# Mutating a minibinder against a plasmid stabilization protein

The target is a plasmid stabilization protein, or possibly one domain of it. Its binding site is mostly helical, a hydrophobic patch bordered by polar and charged side chains.

Target sequence: MYAIKTHPLVEEDLKNFDHSLIVLIFKKLTQLQHSPLLGQPLGNKNNLDLSGYYKTYVAKKQVRIVYKIIENELVIYVVTVGKREEMEVYKEAMKRV

Starting binder sequence: SAAKRLQQLQDDEWSARNFLGFFIFSNFSELKKMSKSEAGRILAKELKKIAKKYNKVANGEGSLEKKLKEYAKVDKKVKKLEKKLKKAKKALAQ

In silico complex, binder last:
């Protein structure tokens, strides 16, 4: 139902994962296409304002996907995919928004 | 139900098409960095053959089930190439 669009730097993010994790990331993206709200909303914490963005996990929280739902275009915009420490993923997402 | 099964096949086709497209693009980018080595040129030629097969499947006519079987063959070839690429990168670093 929703289309997936990614920030240009997400391709670089994906190079940090092995083959099997990348497969699982794309499978999660198909779940988001049908259920955009399965993730948890982000907010303003620790001087990082990601209000309006969502997070979801892959591989038992080994991977975080930060995304935005653009309802009027039926688009899920993926901002960051990270394996790093949680705050580093959110700091990177802030640079990209 | 038949509708649910069709949606699952469509999701699987979308997923496979996109992660294989990513793997092929990413491995071409990596091999471009190795273009001065013989190993890099050989693997780039191999990846070009894999990409031709992928494009034929992705753009071709056929049932979703047939496409998924062909995508699985492409994925196996990509995994073998990735192992060769990792080995070649390690050898060039020495």
């Amino acid at each position: 139902m929703y289309a997936i669009k990614t920030h240009p730097l997400v391709e670089e993010d994906l190079k940090n994962f092995d083959h099997s994790l990348i497969v699982l990331i794309f499978k999660k993206l198909t779940q988001l296409q049908h259920s955009p709200l399965l993730g948890q909303p982000l907010g303003n914490k620790n001087n990082l304002d990601l209000s309006g963005y969502y997070k979801t996990y892959v591989a038992k929280k080994q991977v975080r996907i930060v995304y935005k739902i653009i309802e009027n275009e039926l688009v899920i915009y993926v901002v960051t995919v990270g394996k790093r420490e949680e705050m580093e993923v959110y700091k990177e997402a802030m640079k990209r928004v | 139900s038949a509708a649910k099964r069709l949606q699952q096949l469509q999701d699987d086709e979308w997923s496979a098409r996109n992660f294989l497209g990513f793997f092929i693009f990413s491995n071409f980018s990596e091999l471009k960095k190795m273009s001065k080595s013989e190993a890099g040129r050989i693997l780039a030629k191999e990846l070009k053959k894999i990409a031709k097969k992928y494009n034929k499947v992705a753009n071709g006519e056929g049932s979703l089930e047939k496409k998924l079987k062909e995508y699985a063959k492409v994925d196996k070839k990509v995994k073998k190439l990735e192992k060769k690429l990792k080995k070649a990168k390690k050898a060039l670093a020495q």

All structures and contacts described here, like every gain, loss or lack of change in binding, are computed estimates and not measurements. Each trial mutates the template, meaning the best design so far, and is compared with it. The starting binder is the first template.

## Trial 1: N18->L + D75->N + V78->F

In the binder's first helix, N18 rests against target F26. In its third, D75 hydrogen-bonds to target H19, which V78 grazes. Following these mutations, the complex shows severely impaired predicted binding, and the template stays. The variant cannot be placed reliably on the target. Losing the polar N18 or the charge of D75 may matter, but the effects cannot be separated.

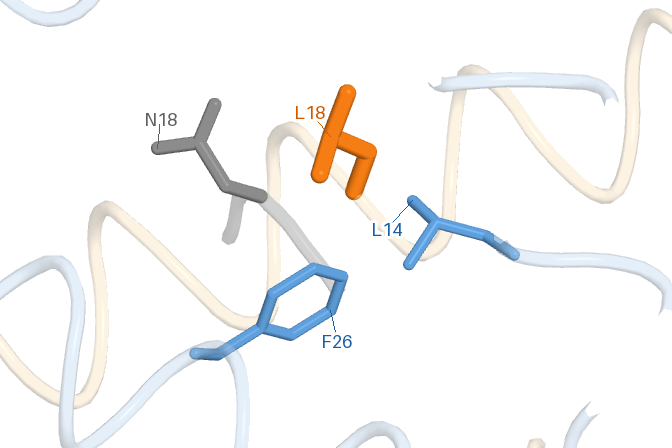
N18->L near target L14 and F26, with the old side chain gray, the new one orange and target residues blue. The close-ups each come from a single predicted structure, whose polar contacts are dashed; only those that persist from model to model count as bonds in the text.

## Trial 2: W14->H + F19->R

Binder W14 lies against target I4, F26, L29, T30 and Q33, and binder F19 against target V23 and F26. The sequence containing both mutations is predicted to bind far more loosely and is dropped. No dependable complex emerges. A smaller polar ring and a positive charge probably suit this largely hydrophobic surface poorly.

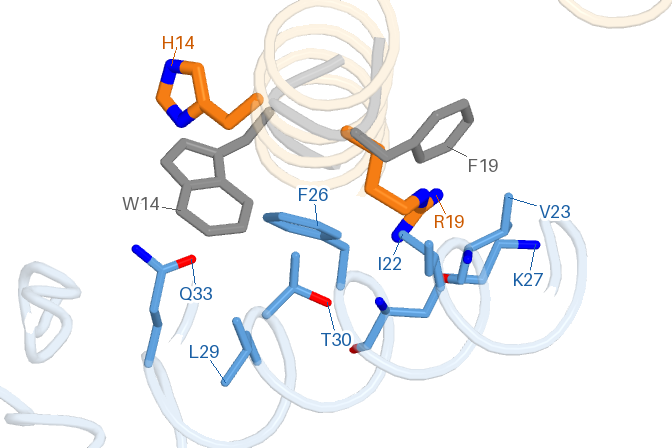
W14->H + F19->R laid onto the template's pose, with target I22, V23, F26, K27, L29, T30 and Q33.

## Trial 3: F23->L

Binder F23 contacts target H19, I22 and V23. Judged against the template, leucine confers greatly diminished predicted binding, so phenylalanine stays. The new contacts are uncertain. In this particular template, the interface may depend on the extra surface that the ring covers.

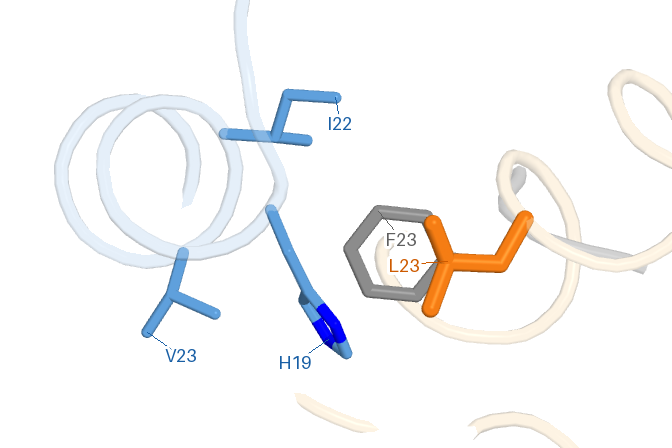
F23->L beside target H19, I22 and V23.

## Trial 4: Q7->K

Binder Q7 leans on target H34 and hydrogen-bonds to it. In predicted binding, Q7->K makes the binder inferior to the template, which is retained. The bound arrangement is unresolved, but lysine, being charged and unable to accept a hydrogen bond, may be a poorer partner for histidine.

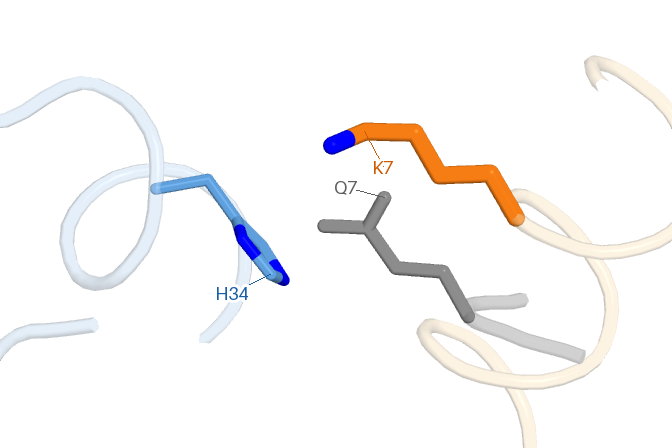
Q7->K beside target H34.

## Trial 5: Q7->I + D11->P + F19->L

Binder Q7 and D11 both hydrogen-bond to target H34, while binder F19 covers target V23 and F26. What this variant does to predicted binding is reduce it sharply, and it is set aside. No trustworthy placement is found. Neither isoleucine nor proline can make those hydrogen bonds, and proline may also distort the helix.

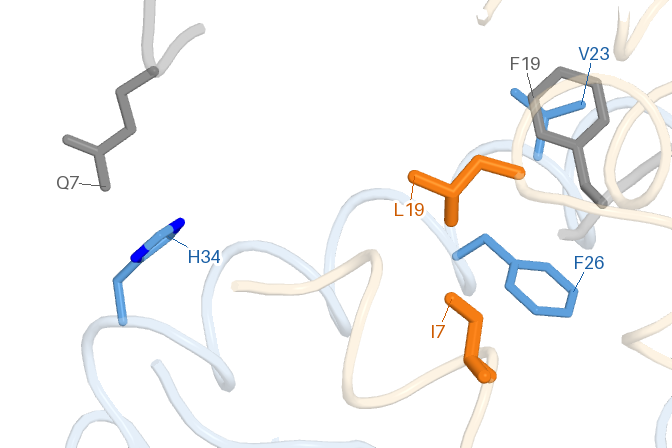
Q7->I + F19->L laid onto the template's pose, with target V23, F26 and H34.

## Trial 6: D11->L + S15->Q + E82->L

Binder D11 contacts target T30 and H34, S15 skims target V23, F26, K27 and T30, and E82 hydrogen-bonds to target H19. These mutations strongly disfavor modelled binding, so the template stands. Without a reliable structure, lost hydrogen bonds and crowding by the longer glutamine are only possible explanations.

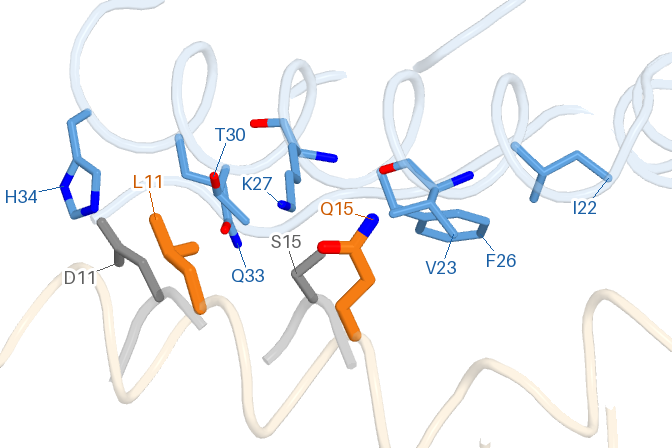
D11->L + S15->Q laid onto the template's pose, with target residues including F26, K27, T30 and H34.

## Trial 7: S15->V + S26->D

Binder S15 sits loosely over the surface around target F26, and binder S26 just reaches target K15. Following these mutations, the complex shows greatly improved predicted binding, and the variant becomes the template.

Binder V15 now nestles against target F26 and K27, and binder D26 against target K15. The hydrogen bonds from binder Q7 and D75 disappear, as does the contact of binder F23 with target V23. Valine plausibly fills a gap with compact nonpolar bulk, while aspartate offers lysine an opposite charge. This trial cannot divide the credit.

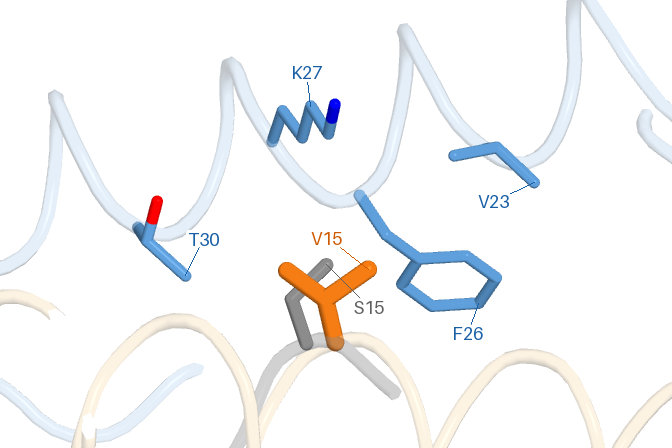
S15->V among target V23, F26, K27 and T30.

## Trial 8: D11->T + F19->M + F23->N

Binder D11 hydrogen-bonds to target H34, F19 meets target V23 and F26, and F23 meets target H19 and I22. The mutated sequence is expected to bind much more loosely and is not kept. Its position on the target is unclear. Removing both rings and the carboxylate together probably strips away too much interface.

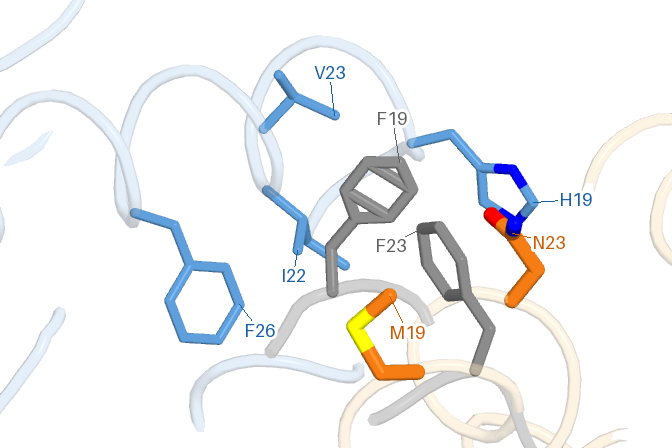
F19->M + F23->N laid onto the template's pose, with target H19, I22, V23 and F26.

## Trial 9: F19->S

Binder F19 presses against target V23 and F26. Judged against the template, serine confers much weaker predicted binding and is rejected. No contacts can be assigned with confidence, but this template appears to rely on the ring's hydrophobic coverage.

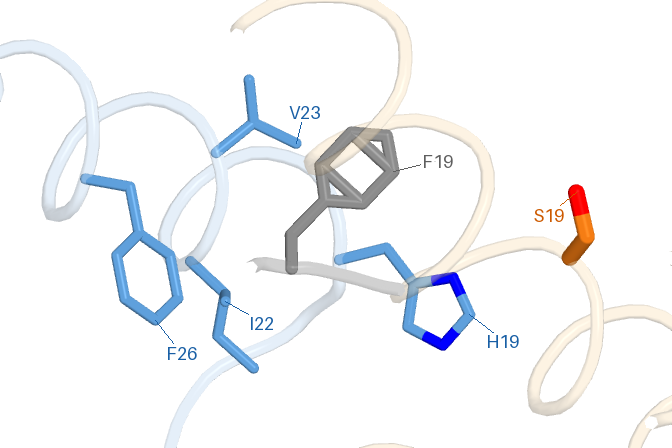
F19->S laid onto the template's pose, with target H19, I22, V23 and F26.

## Trial 10: F19->S + V78->L

The binder's ring over target V23 and F26 is replaced again, now alongside binder V78, which has no consistent target contact. In computed binding, the pair makes the binder far inferior to the template, which stays. The complex is again poorly defined, and L78 evidently does not make up for the missing ring here.

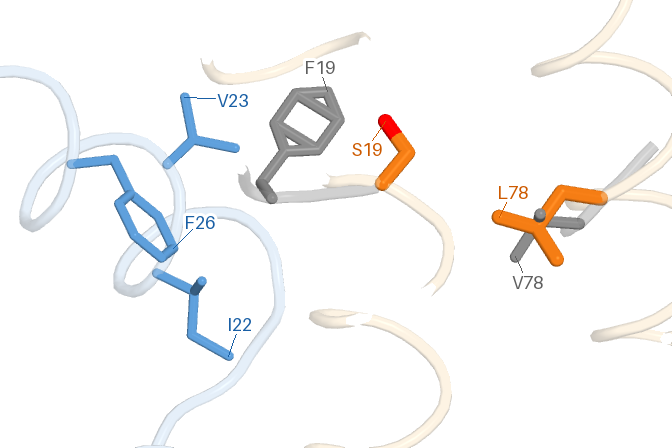
F19->S + V78->L laid onto the template's pose, with target I22, V23 and F26.

## Trial 11: V15->E + F22->D

Binder V15 touches target F26 and K27, and binder F22 lies among target L14, K15 and I22. The variant's predicted effect on binding is a steep reduction, and it is discarded. Its geometry is uncertain, but burying carboxylates against nonpolar atoms is probably costly, even with lysines nearby.

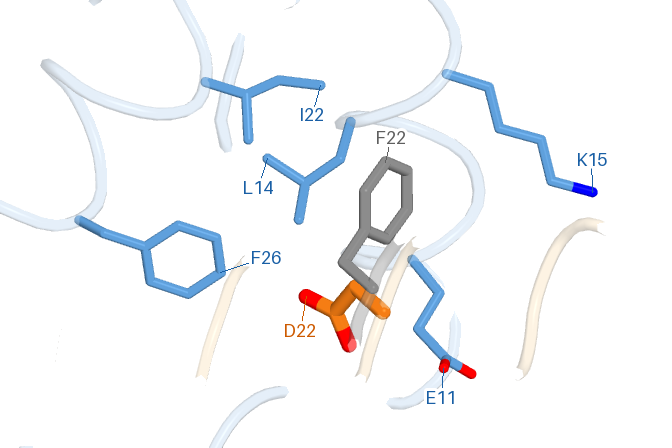
F22->D laid onto the template's pose, with target E11, L14, K15, I22 and F26.

## Trial 12: F23->L + D26->S + V78->L

Binder F23 contacts target H19 and I22, binder D26 contacts target K15, and binder V78 has no lasting partner on the target. Together these mutations favor predicted binding, and all enter the template.

Binder L23 keeps only target H19, S26 brushes target K15, and L78 still makes no steady contact. Elsewhere, binder Q7 regains its hydrogen bond to target H34, and binder F19 extends to target H19 and I22. That spread may compensate for F23->L, which is harmful alone in trial 3. The return to S26 also suggests that V15 is the more important mutation of trial 7.

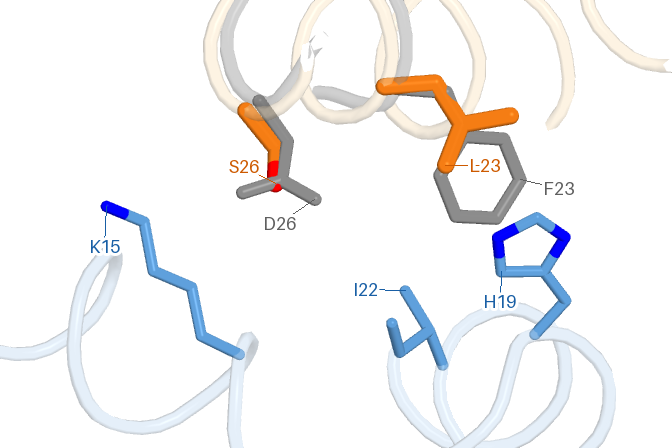
F23->L + D26->S beside target K15, H19 and I22.

## Trial 13: D11->Y + F22->D + E82->S

Binder D11 hydrogen-bonds to target H34, F22 contacts target E11, L14, K15 and I22, and E82 grazes target H19. Following these mutations, the complex shows badly impaired predicted binding, so the template holds. No convincing arrangement is found. F22->D, shared with trial 11, is a suspect, although the bulky tyrosine could also be responsible.

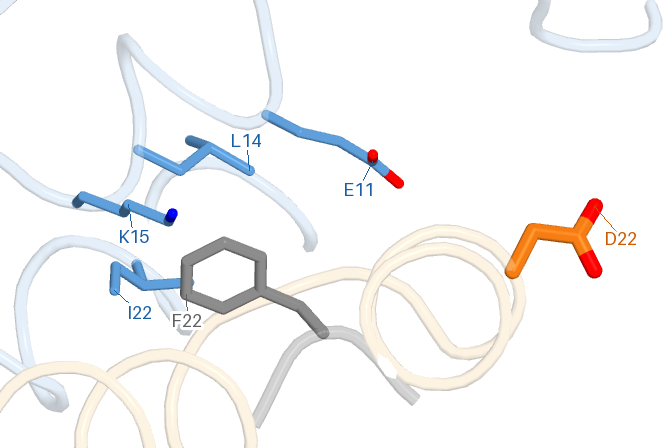
F22->D laid onto the template's pose, with target E11, L14, K15 and I22.

## Trial 14: W14->T

Binder W14 spans target I4, F26, L29, T30 and Q33. The sequence containing threonine is predicted to bind far more loosely, so tryptophan stays.

Binder T14 only brushes target T30. Other contacts shift, with binder Q7 no longer resting on target H34, binder V15 reaching target T30, and binder F22 trading target K15 for F26. This single mutation suggests that the broad indole ring is an anchor whose loss such adjustments cannot offset.

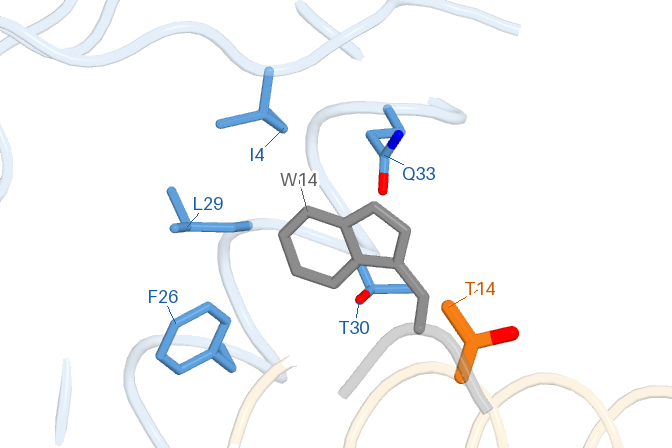
W14->T among target I4, F26, L29, T30 and Q33.

## Trial 15: F25->R

Binder F25 lies against target E11. Judged against the template, arginine confers improved predicted binding and is carried forward. Binder R25 forms a salt bridge with that glutamate. The likely benefit is that an acidic side chain now faces a complementary charge instead of a nonpolar ring.

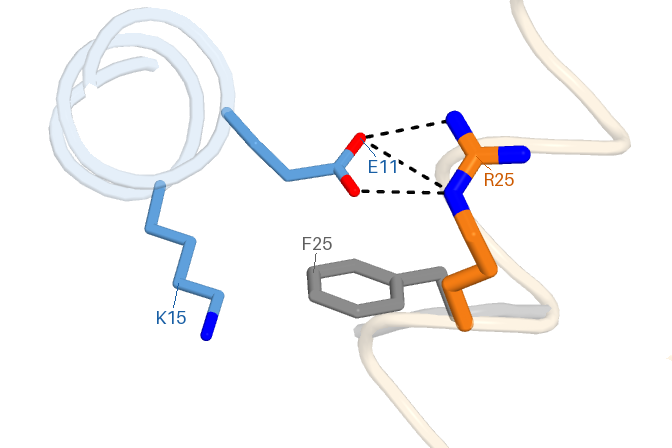
F25->R beside target E11 and K15.

## Trial 16: A72->K

Binder A72, in the third helix, makes no persistent contact with the target. In predicted binding, A72->K leaves the binder on par with the template and is not adopted. Lysine finds no steady partner either, presumably because the position lies outside the interface.

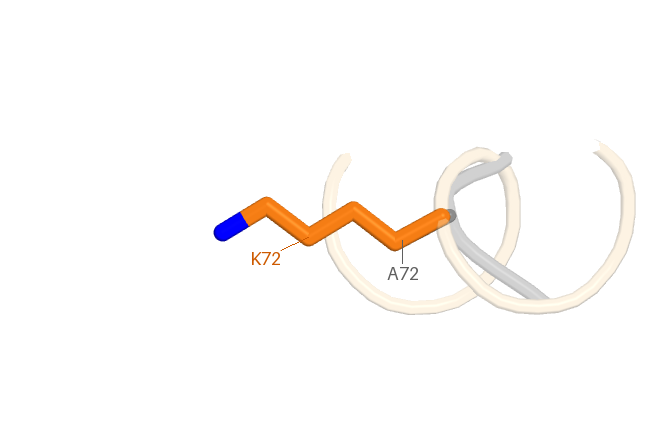
A72->K, with no target residue close enough to be drawn.

## Trial 17: F19->S + K79->Q

Binder F19 covers target H19, I22, V23 and F26, while binder K79 has no stable target contact. The variant does essentially nothing to predicted binding, and the template stays.

Binder S19 retains target V23 and F26, and Q79 meets target H19. Binder V15, F22 and L23 gain target T30, F26 and I22, respectively. In contrast to trials 9 and 10, neighboring residues seem able to cover for the ring.

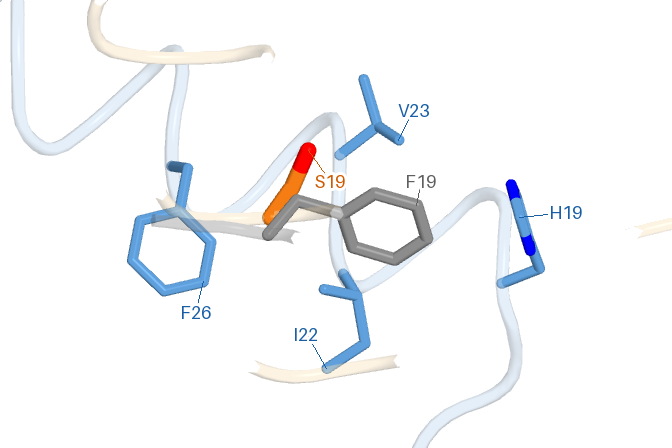
F19->S beside target H19, I22, V23 and F26.

## Trial 18: Q7->R

Binder Q7 rests on and hydrogen-bonds to target H34. Arginine has a roughly neutral influence on modelled binding, so glutamine remains. Binder R7 keeps the contact without the hydrogen bond, suggesting that the bond is dispensable here. Positive charge alone therefore seems unlikely to explain trial 4, although the templates differ.

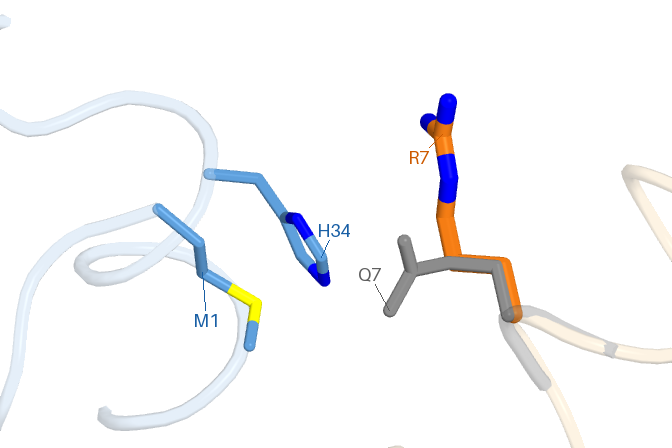
Q7->R beside target M1 and H34.

## Trial 19: F19->S + S26->A

Binder F19 lies across target H19, I22, V23 and F26, and binder S26 skims target K15. Following these mutations, predicted binding is about unchanged, and the template is kept.

Binder S19 still meets target V23 and F26, while A26 remains marginal. Binder V15 gains target T30, L23 gains target I22, and D75 hydrogen-bonds to target H19. Redistributed contacts again appear to offset the lost ring.

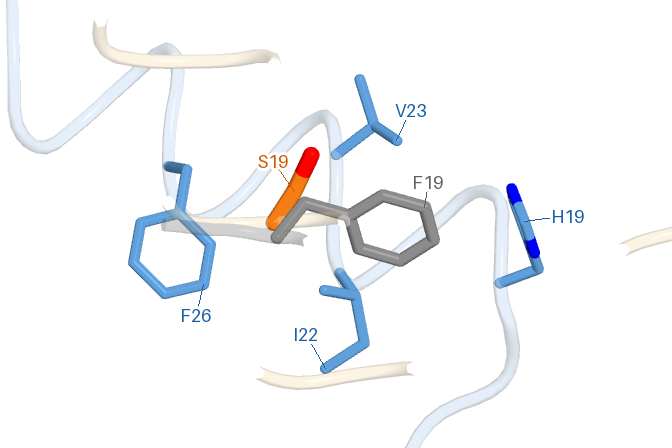
F19->S with target H19, I22, V23 and F26.

## What the target wants from a binder

The best design is that of trial 15, carrying S15->V + F23->L + F25->R + V78->L. It is predicted to bind far better than the starting binder, with a confidently modelled interface.

Final binder sequence: SAAKRLQQLQDDEWVARNFLGFLIRSNFSELKKMSKSEAGRILAKELKKIAKKYNKVANGEGSLEKKLKEYAKVDKKLKKLEKKLKKAKKALAQ

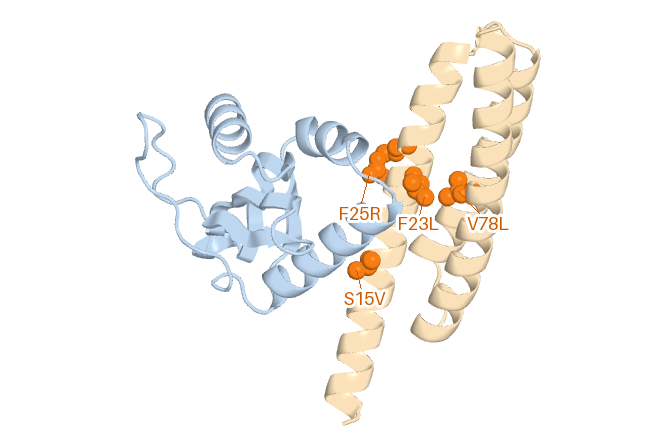
The final complex, with the target pale blue, the binder pale orange and side chains that differ from the start as orange spheres.

The predictions favor a binder whose first helix presents a hydrophobic center with polar ends. In the center, they favor a large aromatic, W14, against target I4, F26, L29 and T30, and a compact nonpolar V15 against target F26 and K27. Binder N18 also touches target F26, and binder F22 supplies a ring for target L14 and I22, though neither is tested alone. Binder F19 and L23 cover the region around target H19, where tolerance of smaller side chains depends on the surrounding sequence.

At the ends, the favored design sets a positive R25 opposite target E11, and polar Q7 and D11 beside target H34. The predictions argue against shrinking binder W14 and, less certainly because the mutations come in groups, against replacing binder D11 or placing acidic side chains at binder positions 15 and 22.